A minibinder on the strand edge of flavodoxin

The binder covers the exposed edge of a β-strand in bacterial flavodoxin, together with the loops and helices around it. This surface offers backbone groups for strand pairing, small nonpolar patches and several charged side chains. All structures here are models, and every outcome is a prediction drawn from them, not a measurement.

Target sequence: MSTHHLFLLSSARRGGNTEQLARKAAEALPAHAKQTWIDLKDHPLPMFEDVRHSVGTYPPPEGAARVLLEATLEATDLVLVAPLYWYSLPTLAQRYLDEWSGWMRVPDLNFKAQMEGRNLHAITVHTGEKEEVQPLLLSLQHTARYMKMHYRGALVGWVSRPGDVLQDQHALEQAKTFFTGANHD

Starting binder, with 66 residues: MKKIQTQEAIVPASGVLEMSENKVVLKDPDFGANFRELLESPDLVALHLREIDGYVVIKIELEVEE

Predicted structure:
């Protein structure tokens, strides 16, 4: 089965350290692995409305939500490119995941069944201590487990200041094998 | 051995200044910054553009060594 990696950029700014690390990891993908890149800042979603207890079902998504759904369902591998904001996902990434709640209740979409067996990856960068990323990683592990997806772990870069993830030689070394399954540290 | 790598980006149509059969010009200099370099790469062998519901799918094919 050929692979298709969807990279969801969720930083509050473009071209930051987390995106740079993701681009390095993507260079190691084999040529036959298709790559789709979406910056969530370009695909605004309105505030999520939970109508589960009033309406019970959700209409088929339109606009940005439809584009994101179609891209999600075409990918074998979902890559959350998410800097660490307050020890968790940035707003853009979390809002994308909130939309999954609606997709799970669109009649005949069977979103959870379609996602089963797909891979979830994270790429993140932080400036603090190593254990500070654990809440984010644990939340993604639970998200994947609930969806019956395979959590493949996270590529973590460490920086002391903006613009220097490309000087983190350990992260760059791990990027070379992150998607091939050789190293999942 | 040389192979074809496929990458694509999905961007809002409002971020595209010019689009034709074999050309795309993006509005924001920082918009898709790394992708802009790929669009100018000598390894680029194909450019495919598709518009859907106010978005543009920019698909490129690059010749790479593997």
């Amino acid at each position: 089965m050929s692979t298709h990696h969807l990279f969801l950029l969720s930083s509050a700014r473009r071209g930051g350290n987390t995106e740079q690390l993701a681009r390095k990891a993507a260079e190691a993908l084999p040529a036959h692995a298709k790559q789709t890149w979406i910056d969530l800042k370009d695909h605004p979603l309105p505030m999520f409305e939970d109508v589960r207890h009033s309406v019970g079902t959700y209409p088929p998504p339109e606009g940005a939500a439809r584009v994101l759904l179609e891209a999600t369902l075409e990918a074998t591998d979902l890559v959350l490119v998410a800097p660490l904001y307050w020890y968790s996902l940035p707003t853009l990434a979390q809002r994308y995941l909130d939309e999954w709640s609606g997709w799970m209740r669109v009649p005949d979409l069977n979103f959870k069944a379609q996602m089963e067996g797909r891979n979830l990856h994270a790429i993140t960068v932080h400036t603090g201590e190593k254990e500070e990323v654990q809440p984010l990683l644990l939340s993604l592990q639970h998200t994947a487990r609930y969806m019956k997806m395979h959590y493949r772990g996270a590529l973590v870069g460490w920086v002391s200041r903006p613009g220097d993830v490309l000087q983190d030689q350990h992260a760059l070394e791990q990027a070379k094998t992150f998607f091939t399954g050789a190293n999942h540290d | 051995m040389k192979k074809i790598q496929t990458q694509e980006a999905i961007v809002p149509a409002s971020g595209v200044l010019e689009m034709s059969e074999n050309k795309v010009v993006l509005k924001d200099p920082d918009f898709g910054a790394n992708f802009r370099e790929l669009l100018e790469s000598p390894d680029l062998v194909a450019l495919h553009l598709r518009e859907i519901d106010g978005y543009v799918v920019i698909k490129i094919e690059l010749e790479v060594e593997e």

In the starting model, binder T6, E8 and I10 pair through their backbone with target Q35 and W37. Each variant is built on the reference, the best design so far, and compared with it.

Our calculations indicate that I10M strongly disfavors complex formation. Binder I10, in the first strand, nestles against target T36, I38, H43 and V67, whereas the methionine variant finds no reliable placement. A β-branched side chain probably both supports the strand and fits this patch better than a long, flexible one.

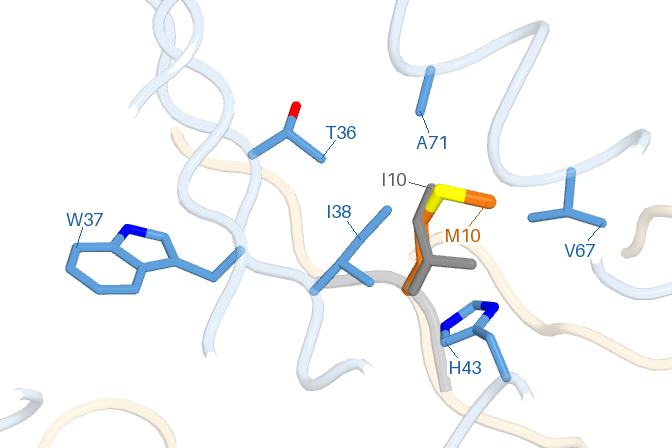
I10M beside target T36, W37, I38, H43 and V67, with the old side chain gray, the new one orange and target residues blue. Only one of the repeated predictions is pictured each time, with dashes for its possible hydrogen bonds; a bond that most other predictions lack is treated as absent in the text.

In our computational screen, P12N with Y55T is predicted to weaken binding greatly. Binder P12 rests on target D42, and Y55, in the fifth strand, covers target H43 and V67. The variant cannot be placed with confidence. Losing either the rigid proline or the broad aromatic ring could be responsible.

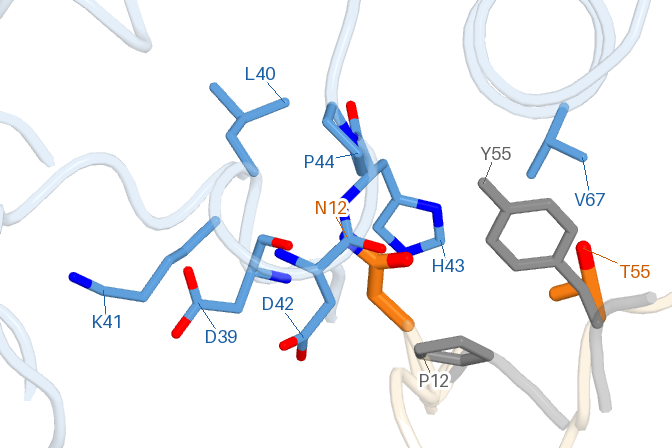
P12N and Y55T, laid onto the reference pose, near target D42, H43 and V67.

E66D appears to have no effect on predicted binding. The binder's terminal glutamate lies against target P30 and A31 and hydrogen-bonds to the A31 backbone. The shorter aspartate keeps no lasting contact, while binder Y55 gains a hydrogen bond to the target A64 backbone. The terminal contact seems dispensable, but the reference keeps E66.

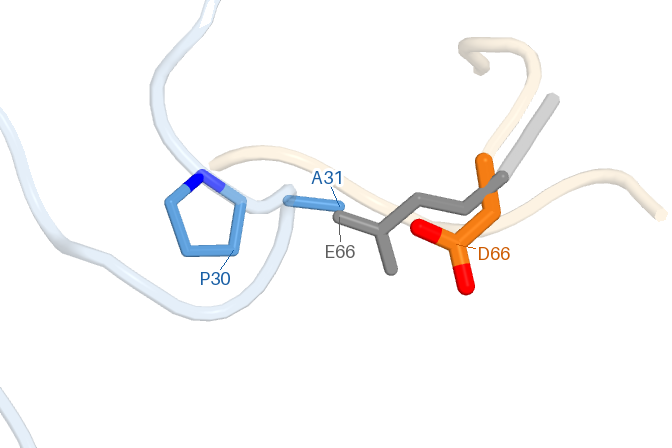
E66D beside target P30 and A31.

With F31Q, predicted binding goes up. The binder's loop phenylalanine lies against target R14 and D42; glutamine stays against R14 and hydrogen-bonds to D42. Binder D30 also settles against R14, and binder Y55 bonds to the D42 backbone. A side chain with a polar group may suit this charged patch better than a bare ring. This variant becomes the reference.

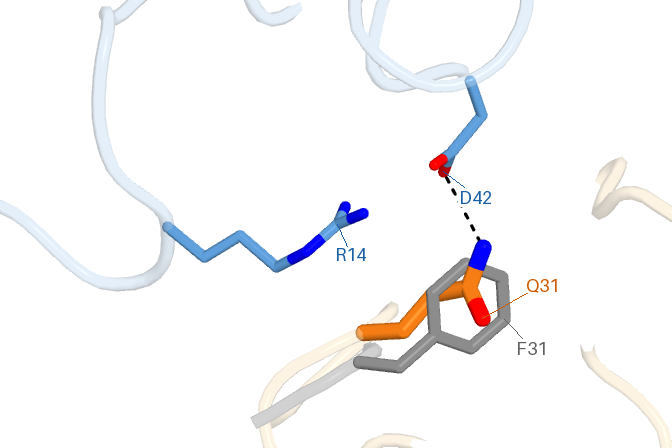
F31Q beside target R14 and D42.

For D53Q, the computed call is much worse. Binder D53, in a loop, forms a salt bridge with R66 on a target helix, and the glutamine variant has no dependable pose. Glutamine is longer and neutral, so the lost charge pairing is the likely cause.

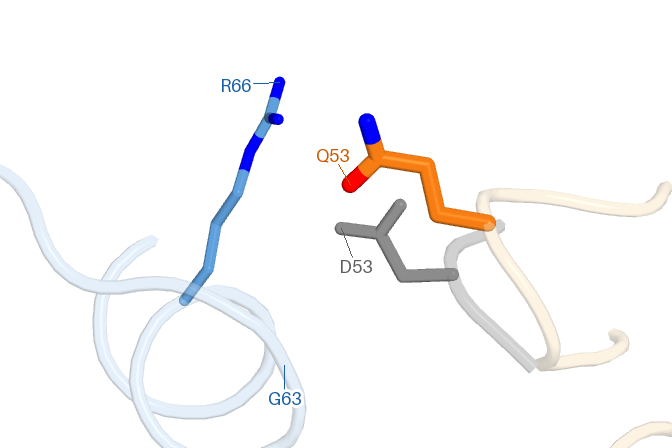
D53Q near target G63 and R66.

Our calculations indicate that I52L disfavors complex formation. Binder I52, in the fourth strand, grazes target R66, V67 and E70. Leucine grazes only R66, and the bond from binder Y55 to the target D42 backbone disappears. Moving the side-chain branch may unsettle the neighboring interface residues.

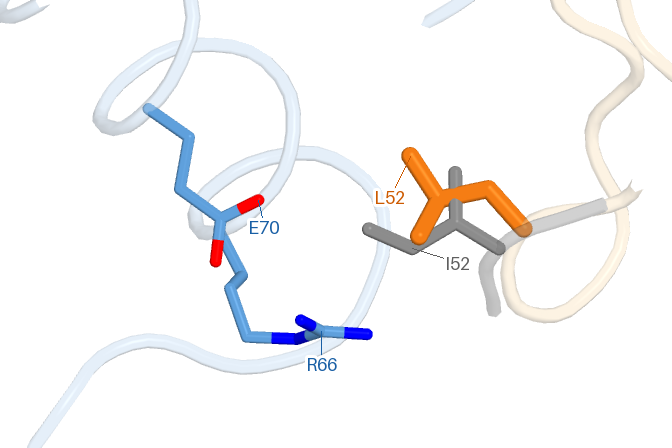
I52L near target R66 and E70.

In the screen, A9S, D28Y and Y55K together are predicted to weaken binding greatly. Binder A9 brushes target W37, D28 forms a salt bridge with target R14, and Y55 spans target H43, A64 and V67 while bonding to the D42 backbone. No credible complex emerges. Removing both a charge pair and an aromatic cover could explain this, though their shares are unknown.

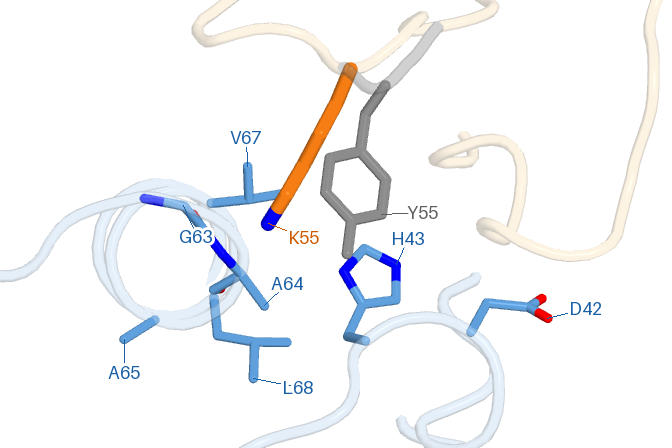
Y55K, laid onto the reference pose, near target D42, H43, A64 and V67.

Q5E appears to impair predicted binding severely. Binder Q5, early in the pairing strand, leans on target A31, and with glutamate the placement becomes uncertain. The two side chains have nearly the same shape, which suggests that this spot tolerates a negative charge poorly or needs the amide's hydrogen-bond donor.

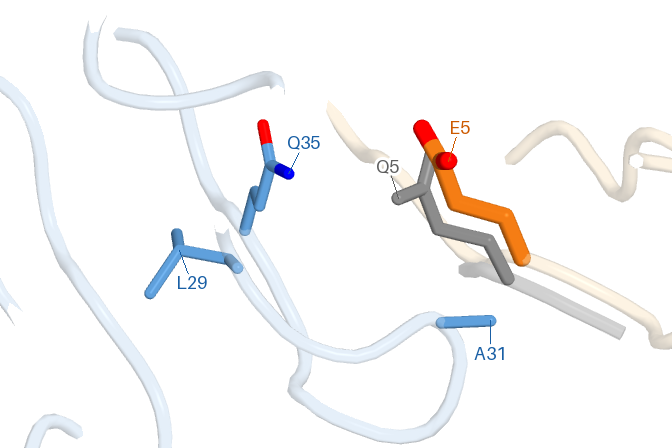
Q5E near target L29, A31 and Q35.

With Q5V, F35D and D53T, predicted binding goes far down, and no convincing pose remains. In the reference, binder Q5 meets target A31, helical F35 skims target R23, and D53 pairs with target R66. Losing that salt bridge may suffice, as D53Q suggests, but the other substitutions could contribute.

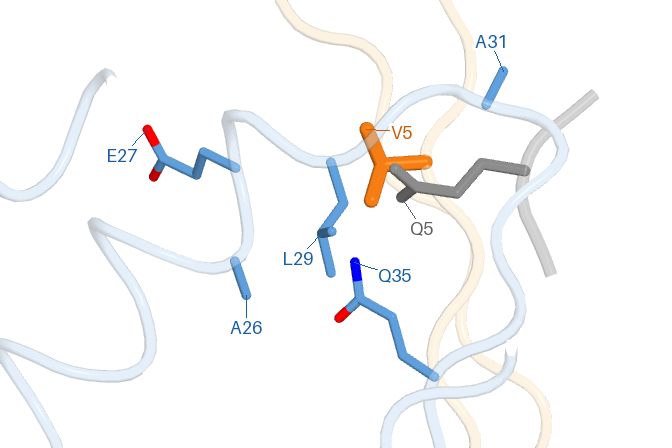
Q5V near target L29, A31 and Q35.

For I4L with Q5M, the computed call is much worse. Binder L4 grazes target A31 as isoleucine does, but M5 only brushes target A31 and Q35, where glutamine sits firmly on A31. Binder T6 loses its backbone pairing with Q35 and its contact with target K34, while binder Q7 swings from Q35 to target W37 and R23. The strand seems to peel away at this end, and either substitution could be the cause.

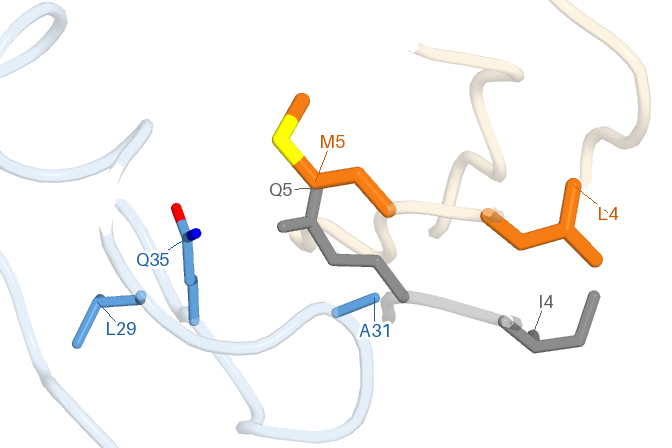
I4L and Q5M near target L29, A31 and Q35.

Our calculations indicate that K3R, P12I and V64F together strongly disfavor complex formation. Binder K3 and V64, in the first and fifth strands, lightly touch target A31, and P12 rests on target D42. The variant has no reliable placement. Proline loss again accompanies a large drop, though added bulk near A31 is also a possible cause.

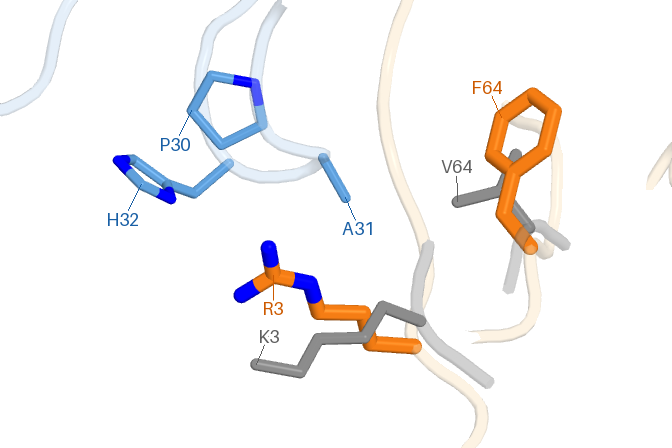
K3R and V64F, laid onto the reference pose, near target P30, A31 and H32.

In the screen, T6D, Q31K and E66Q together are predicted to weaken binding greatly, leaving the pose unresolved. Binder T6 pairs with target Q35, Q31 bridges target R14 and D42, and E66 meets target P30 and A31. Given the tolerated E66D, the likelier causes are aspartate, a poor strand former, and a lysine placed beside the positive R14.

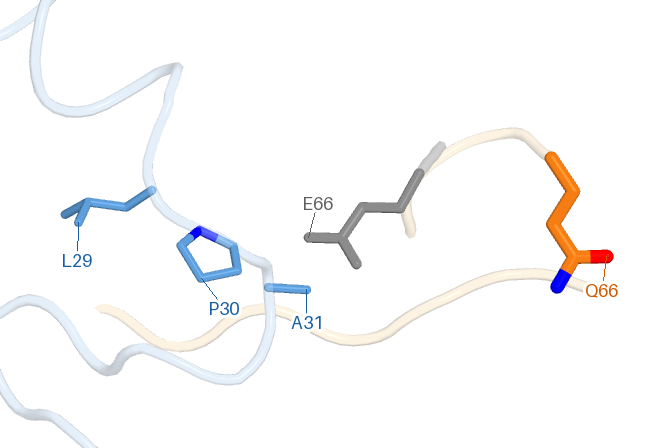
E66Q, laid onto the reference pose, near target L29, P30 and A31.

Q31Y appears to have no effect on predicted binding. Tyrosine lies against target R14 and D42 without glutamine's hydrogen bond, so that bond seems replaceable, perhaps by broader contact from a ring with a polar tip. The reference keeps Q31.

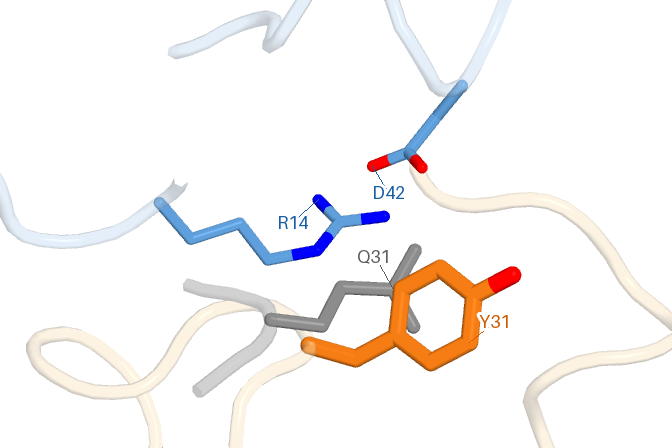
Q31Y beside target R14 and D42.

With A9M and L17E, predicted binding goes up. Binder M9 only brushes target W37, as alanine does, and position 17, in the second strand, has no lasting target contact either way. The contacts do not explain the gain. Both substitutions enter the reference.

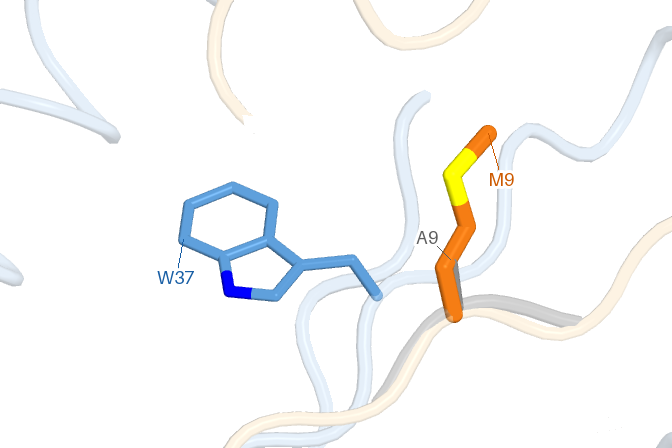
A9M beside target W37.

For I4M with Q7I, the computed call is no difference. Binder M4 grazes target H32 as well as A31, I7 lies against target Q35 just as glutamine does, and binder K3 loses contact with A31. Position 7 apparently needs no amide. Neither substitution is kept.

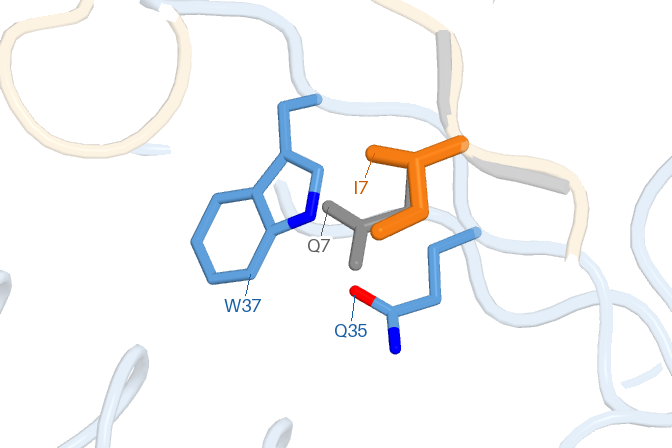
Q7I beside target Q35 and W37.

Our calculations indicate that I4L, Q7N and M9A together strongly disfavor complex formation. These binder residues meet target A31, Q35 and W37, respectively, and the variant yields no trustworthy pose. Alanine at position 9 is compatible with earlier complexes, so suspicion falls more on asparagine, which favors strands poorly, or on I4L, present in another large drop.

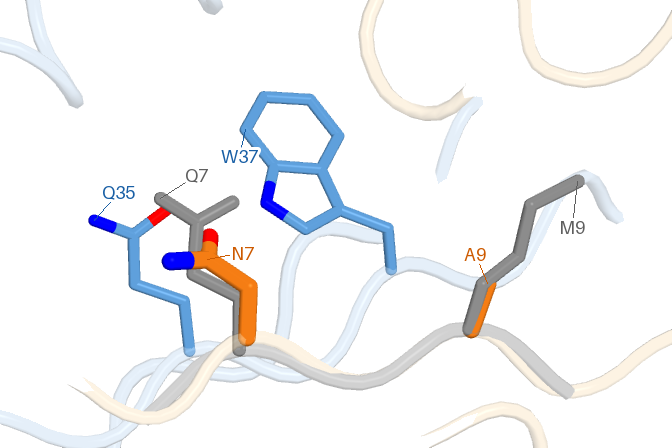
Q7N and M9A beside target Q35 and W37.

In the screen, Q7I, G15N and L38K together are predicted to strengthen binding. Binder I7 keeps the contact with target Q35, and helical position 38 stays clear of the target. In a binder loop, N15 hydrogen-bonds to target D42, where glycine makes no lasting contact. That bond is a plausible source of the gain, though it is not tested alone. All three enter the reference.

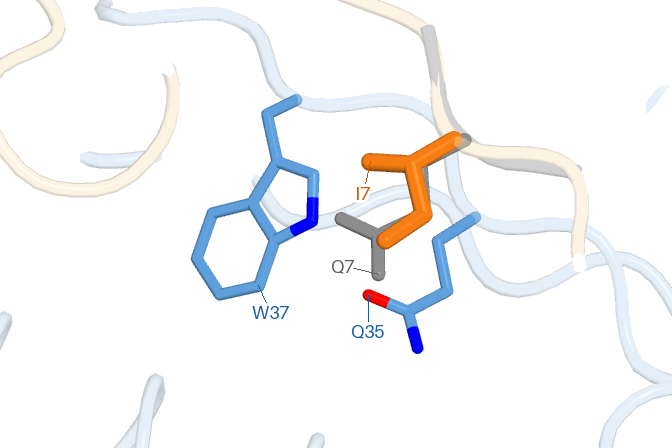
Q7I beside target Q35 and W37.

I4R, D30A and Q31V together appear to have no effect on predicted binding. Binder R4 grazes target A31 and H32, A30 still skims target R14, and V31 rests on R14 without bonding to target D42. The binder's N15 hydrogen bond and D28 salt bridge also vanish. Meanwhile, binder I52 closes on target R66, and binder D53 and Y55 bond to the backbone of target G63 and D42, respectively. Gains may offset losses, and the reference stands.

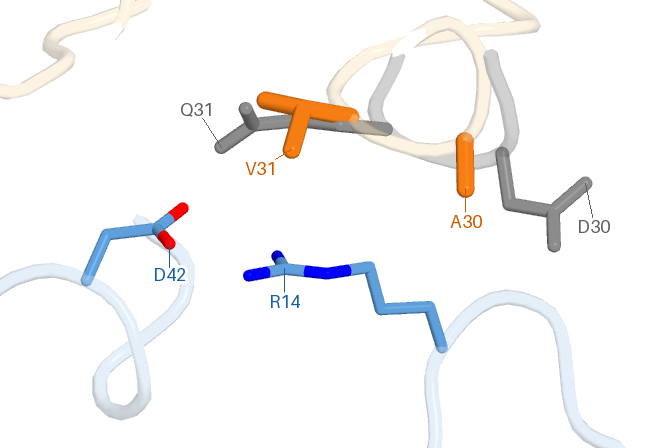
D30A and Q31V beside target R14 and D42.

The best design carries Q7I, A9M, G15N, L17E, F31Q and L38K. Its modeled interface is confident, and it is predicted to bind far better than the start.

Final sequence: MKKIQTIEMIVPASNVEEMSENKVVLKDPDQGANFREKLESPDLVALHLREIDGYVVIKIELEVEE

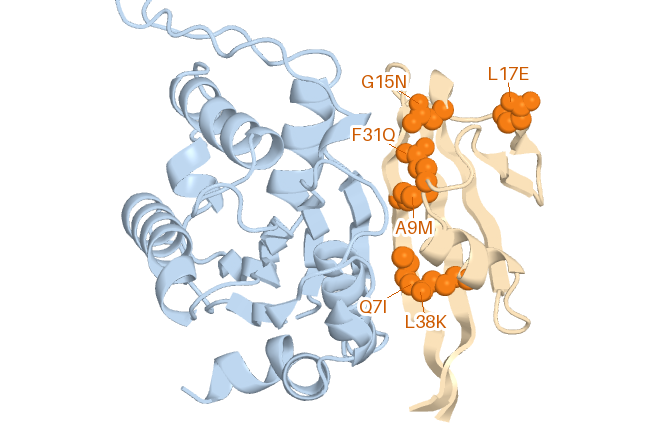
The final complex, with the target pale blue, the binder pale orange and side chains that differ from the start as orange spheres.

The predictions favor a binder whose T6, E8 and I10 pair with the target strand at Q35 and W37. Single substitutions support keeping glutamine at binder position 5 against target A31, isoleucine at 10 in the patch around target I38, isoleucine at 52, and aspartate at 53 opposite target R66. Binder P12 and the aromatic Y55, which covers target H43 and V67, also look worth keeping, although they are changed only in combinations.

Around target R14 and D42, the models prefer glutamine or tyrosine to phenylalanine at binder position 31, and the best design also places N15 and D28 there, though these contacts seem exchangeable for others. Binder position 7 accepts isoleucine, and position 66 tolerates a shorter side chain. The predictions argue against a negative charge at position 5, a neutral replacement at 53 and, less certainly, poor strand formers along the pairing edge. Even the conservative I10M and I52L cost predicted binding, so shape appears to matter as well as hydrophobicity.